Fitting a minibinder to a glutaredoxin

A protein surface that mixes greasy and polar groups poses an awkward chemical problem. A binder gains by covering methionines and aromatic rings, but it pays for stripping water from the charges and backbone groups between them. This glutaredoxin from Clostridia presented such a surface to a 73-residue minibinder.

The target sequence: MVEITVFGSGDSRGHEGCNCGCGHAHSMREAAEVLKKALLEKFGDQVSFRYVDVFSEDIMDFPDVMKVMNQYRLPLTVLNGEPRFHGGLSFDKISAAVAELLGVV

The starting binder: PPPEDAAAYYANPAQQEEVQLPANPNLTAFDRAQQTRILRFHLRMIRRRRGKSMSERVWREVIAETEEILRRQ

Computed backbone of the complex, before any changes:
Amino acid sequence: MVEITVFGSGDSRGHEGCNCGCGHAHSMREAAEVLKKALLEKFGDQVSFRYVDVFSEDIMDFPDVMKVMNQYRLPLTVLNGEPRFHGGLSFDKISAAVAELLGVV
Amino acid sequence: PPPEDAAAYYANPAQQEEVQLPANPNLTAFDRAQQTRILRFHLRMIRRRRGKSMSERVWREVIAETEEILRRQ
Repeated sequence: MVEITVFGSGDSRGHEGCNCGCGHAHSMREAAEVLKKALLEKFGDQVSFRYVDVFSEDIMDFPDVMKVMNQYRLPLTVLNGEPRFHGGLSFDKISAAVAELLGVV
Repeated sequence: PPPEDAAAYYANPAQQEEVQLPANPNLTAFDRAQQTRILRFHLRMIRRRRGKSMSERVWREVIAETEEILRRQ
């Protein structure tokens, strides 16, 4: 089973002024939900998927990620505890990485 | 396509980069400002827990690294 965790910011107050370059925090959550559904449809119970808002207490479950998060853009995709992608949520790239992790017999 | 279709925006492969070590090759001023906001929020959150479980070594390391990064900015 591959554990997929996506870290995003969920509390941006819409597109307000100069802080809108990476989109809205709820927009990342919505994109992550679309990705979650597609990954669960393709891999079933071979994957688990969790979205974590970096502005929430849930981030306290991931101290190792907190130590390195400033080096990456959001959204940050972590597979089996290893950061693998940042800046986007491409199904094609993430599913290929997940299939690679699962394809080892 | 409207700017409010965030799923399409993030699904575009051009937005996604693979993680490399050491990181930070292409952070913009906006990205750095966002990182600063996140780091300050994390420090406040961890410090609010000081009366509950500040003796954990892992959290001391997170605080120390976060304070060092903020000091360099």

Every structure and effect on binding described here was computed, not measured. Each variant was built on the best design so far and compared with it.

The first variant combined Q16A and N24S. The binder's loop residue Q16 lay against target F85, G88, L89, S90 and K93 and hydrogen-bonded to the S90 backbone, while N24 grazed target Q71. Predicted binding with the pair held. Alanine kept only the G88 contact and a backbone hydrogen bond to K93, and serine found no lasting partner. The contacts did not explain why these losses cost so little. Neither mutation was kept.

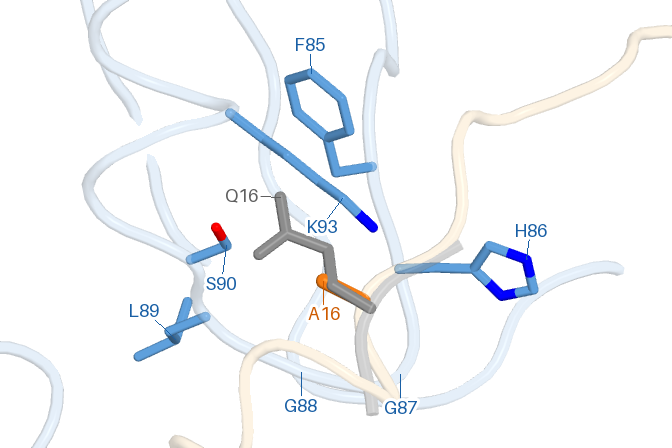
Q16A near target F85, G88, S90 and K93, with the old side chain gray, the new one orange and target residues blue. Dashes in these pictures mark polar contacts in a single prediction; the text goes by what most predictions agree on, which may be fewer bonds.

I38Y changed a residue in the binder's second helix that rested on target V54 and F55. When it came to this mutation, modelled binding got better. Tyrosine kept both neighbors and also reached target M69 and L74, so the larger ring probably covered hydrophobic surface beyond isoleucine's reach. This became the best design so far.

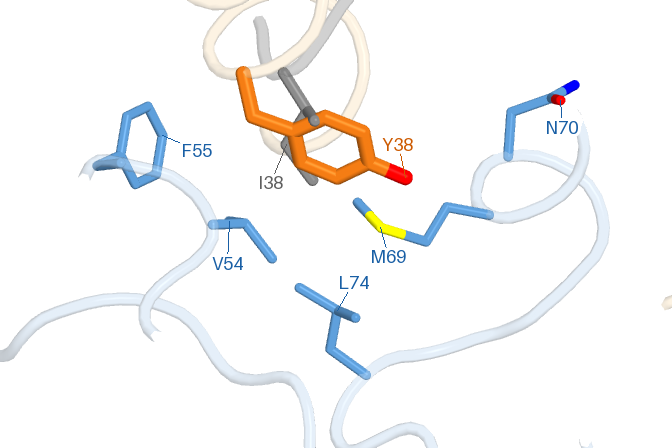
I38Y with target V54, F55, M69 and L74.

One turn away, Q34L replaced a glutamine that hydrogen-bonded to target S9. It likely left predicted complex formation unaffected. Leucine leaned on target S9, F55 and L74, perhaps trading the hydrogen bond for packing of similar worth. Glutamine stayed.

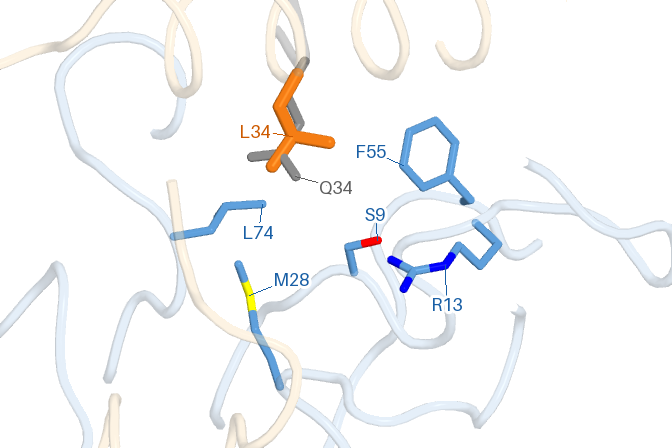
Q34L with target S9, F55 and L74.

I46N and V62R came together. I46, in the binder's second helix, touched target M60 and M66, while V62, in its third, touched target P63, M66 and K67. Honestly, the double mutant looked like a wash in the model. Asparagine still met M60, but arginine only skimmed the surface. The thinner packing carried no clear penalty, for no evident reason, and the pair was set aside.

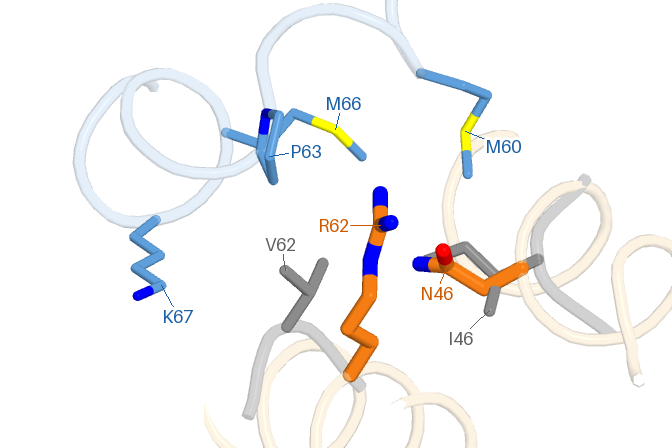
V62R and I46N with target M60, P63, M66 and K67.

In the binder's first helix, Y10R replaced a tyrosine that nestled among target M28, A31, P75 and L89 and shared a backbone hydrogen bond with L89. Computed binding held steady. Arginine made no stable contact, but the binder shifted and its Y9 met target L89, which may have compensated. The mutation was not carried forward.

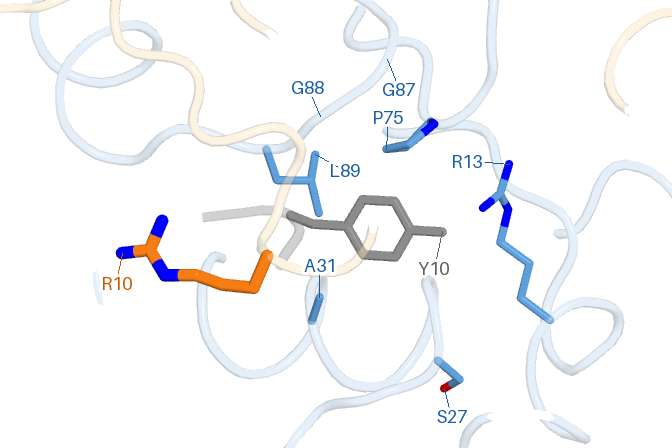
Y10R with target A31, P75 and L89.

Q35Y altered a glutamine in the binder's second helix that lay against target N70 and hydrogen-bonded to its backbone. Here, predicted binding got far worse. The complex could not be modelled reliably, leaving no new contacts to inspect. Possibly the ring was too bulky so near the target's backbone. It was dropped.

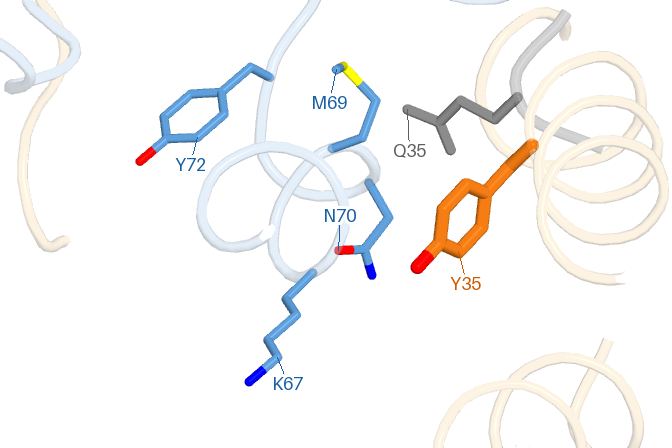
Q35Y with target M69, N70 and Y72.

R37S and M45L changed the same helix, where R37 touched target F55 and M45 lay across target S56, E57 and M60. The pair was predicted to leave complex formation about where it was. Serine still met F55, and leucine retained E57 and M60, which may have been enough. Neither was adopted.

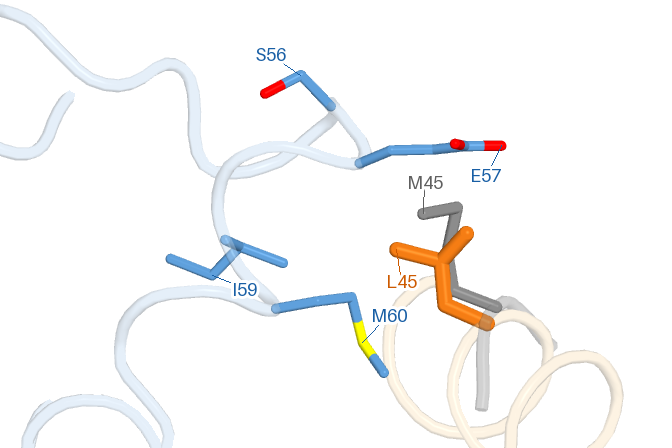
M45L with target S56, E57 and M60.

Next came A11N with V19Q. The binder's A11 brushed target L89 and S90, while its loop residue V19 sat among target Y72, P83, R84 and F85, pairing backbones with R84. The modelled mutant looked no better and no worse. Asparagine had no steady partner, and glutamine only grazed the target's strand. A new contact between binder L21 and target P83 perhaps offset some of the loss. Both original residues stayed.

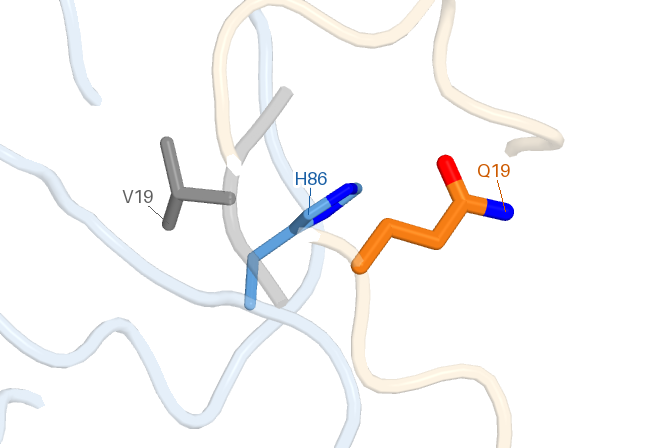
V19Q near target H86, with the old binder laid onto the new pose.

W59L shrank a residue in the binder's third helix that covered target M60, P63 and M66. Predicted binding with W59L worsened. Leucine scarcely reached M60, and although binder M54 picked up M60 and P63, it apparently could not replace the broad tryptophan ring. Tryptophan was retained.

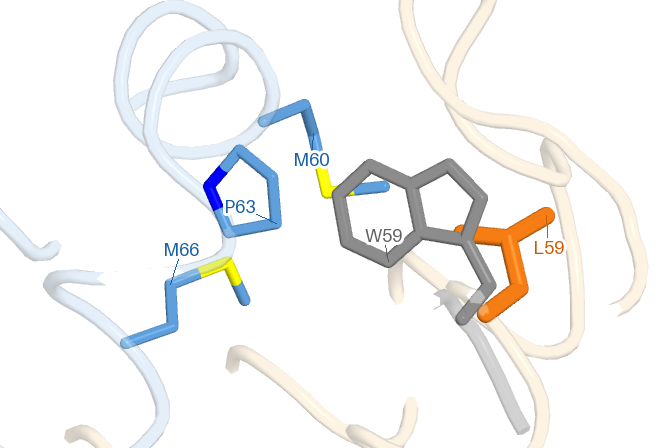
W59L with target M60, P63 and M66.

M45K put a charge in place of the binder methionine that touched target S56, E57 and M60. With this mutation, computed binding got much worse, and no trustworthy arrangement of the complex emerged. Since leucine had been tolerated, the position probably needed a nonpolar side chain beside M60, despite the acidic E57 nearby. Methionine stayed.

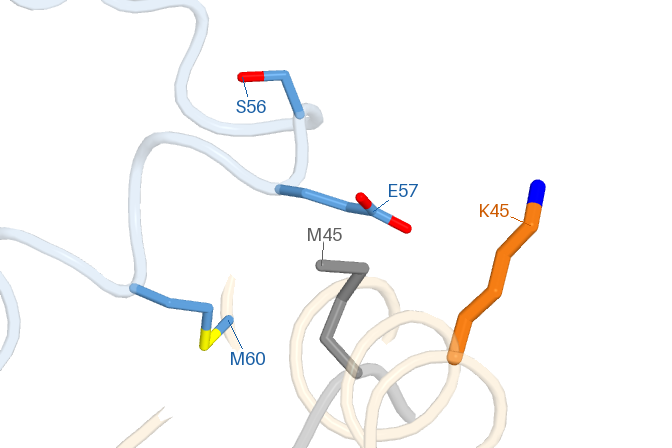
M45K with target S56, E57 and M60.

A7L was paired with G51P. The binder's A7, in the first helix, touched target A31, while its G51, in the loop after the second helix, had no regular partner. Together, the mutations likely favored complex formation, according to the model. Leucine added target E30 and proline met target M60. Binder S53 and M54 also engaged M60, while binder W59 lost its hold on M60 and P63. Either extra packing or a stiffer loop could have helped, and this variant could not separate them. Both mutations were carried forward.

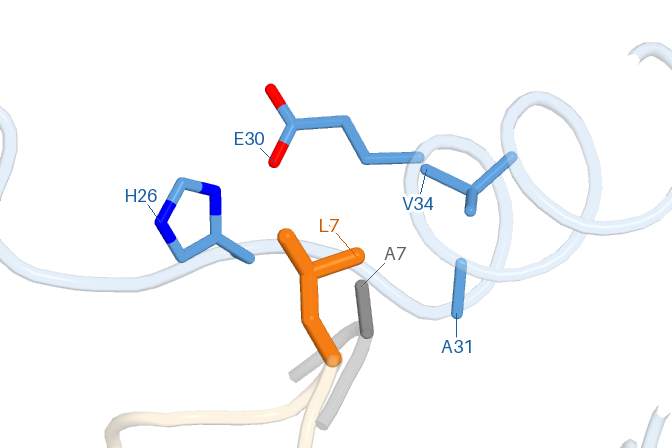
A7L with target E30 and A31.

Q16A then returned alongside Y38I. The binder's Q16 spread over target F85, G88 to S90, K93 and I94, while Y38 touched target V54, F55, M69 and L74 and hydrogen-bonded to the M69 backbone. This mutant looked like a step backward in the predictions. Alanine shed most of glutamine's contacts, and isoleucine kept only V54 and F55. The earlier variants pointed to the missing tyrosine as the likelier cause. Neither change was kept.

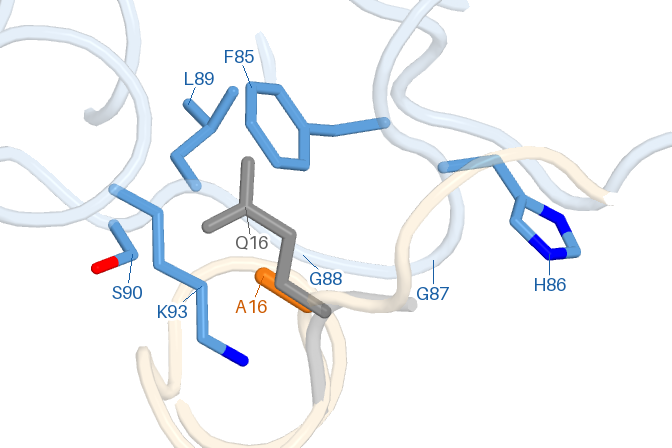
Q16A with target F85, G88, S90 and K93.

Q35I came with E65A. The binder's Q35 touched target N70 and hydrogen-bonded to the backbones of N70 and Y72, while E65, in its third helix, rested on target K67. Predicted binding with the pair improved. Isoleucine still lay on N70, without the hydrogen bonds, and alanine still met K67. Compact nonpolar side chains may have been cheaper to bury, though neither mutation could be credited alone. Both joined the best design so far.

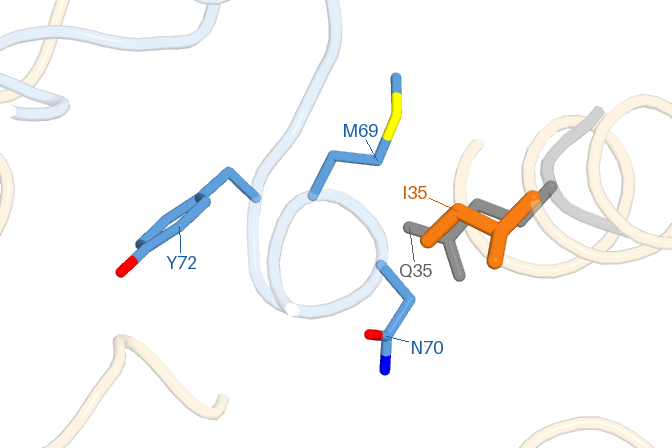
Q35I with target M69, N70 and Y72.

I46L moved a branch in the binder side chain that by then touched only target M60. When it came to this swap, modelled binding got better. Leucine touched the same methionine, so the contacts did not explain the gain, though leucine's greater preference for helices may have contributed. It was kept.

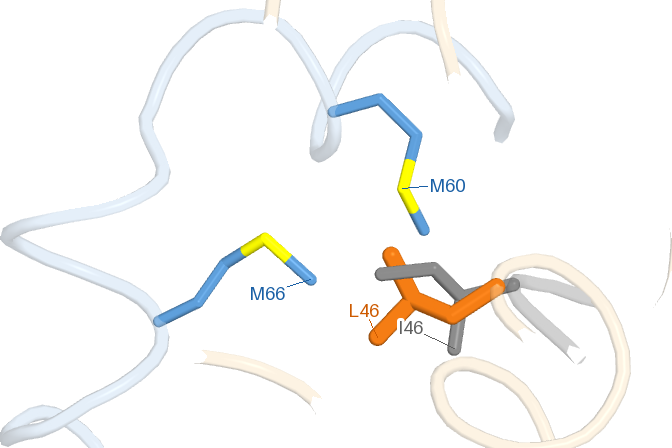
I46L with target M60 and M66.

Q16V and A23E changed two binder loop residues. Q16 still had its broad footprint, including hydrogen bonds to the backbones of target G88 and S90, and A23 touched target Q71. The pair likely made no difference to computed complex formation. Valine lost the hydrogen bonds but still covered target F85 and G88 to S90, which perhaps sufficed, while glutamate settled on nothing. Both were left behind.

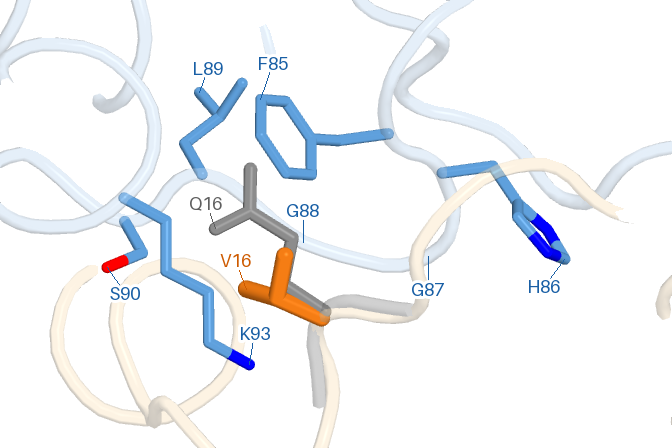
Q16V with target F85, G88, L89 and S90.

L7A undid the binder leucine that rested on target E30 and A31. Honestly, the prediction looked like a wash. Alanine only brushed A31, suggesting that leucine's packing added little and that G51P had supplied more of their joint gain. Leucine remained.

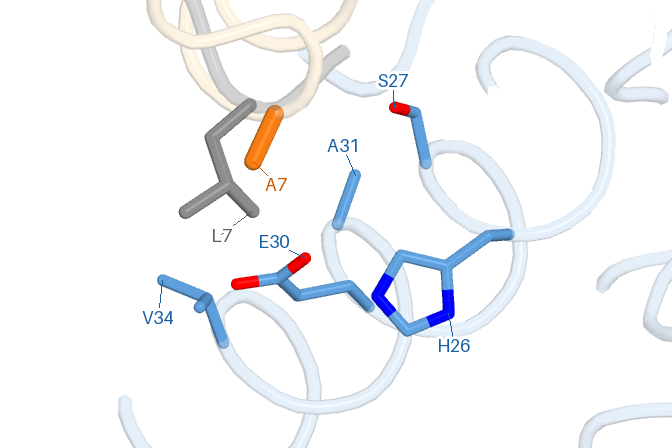
L7A with target E30 and A31.

The best design overall was the one that emerged with I46L. It carried A7L, Q35I, I38Y, I46L, G51P and E65A, had a confidently modelled interface, and was predicted to bind far better than the start.

Its sequence: PPPEDALAYYANPAQQEEVQLPANPNLTAFDRAQITRYLRFHLRMLRRRRPKSMSERVWREVIAATEEILRRQ

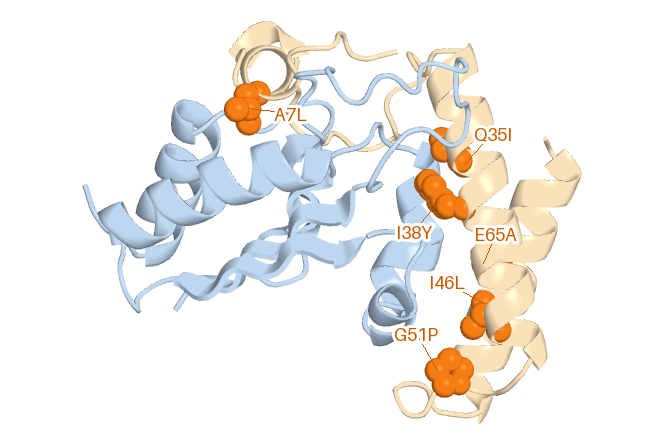
The whole final complex, with the target pale blue, the binder pale orange and side chains that differ from the start as orange spheres.

Taken together, the predictions favored well-fitted, largely nonpolar coverage of the target from V54 to L74. On the binder, that meant tyrosine at 38 to span target F55, M69 and L74, methionine or leucine at 45, and leucine at 46 beside target M60. Proline at 51 probably helped, and tryptophan beat leucine at 59, although it no longer packed against the target in the final complex. Isoleucine at 35 and alanine at 65 were favored as a pair.

Binder positions 10, 16 and 19 made extensive contacts yet tolerated substitution, so a large footprint alone did not mark a residue as essential. The changes that the predictions argued against were a bulky ring at 35, a positive charge at 45, and smaller aliphatic side chains in place of the aromatics at 38 and 59.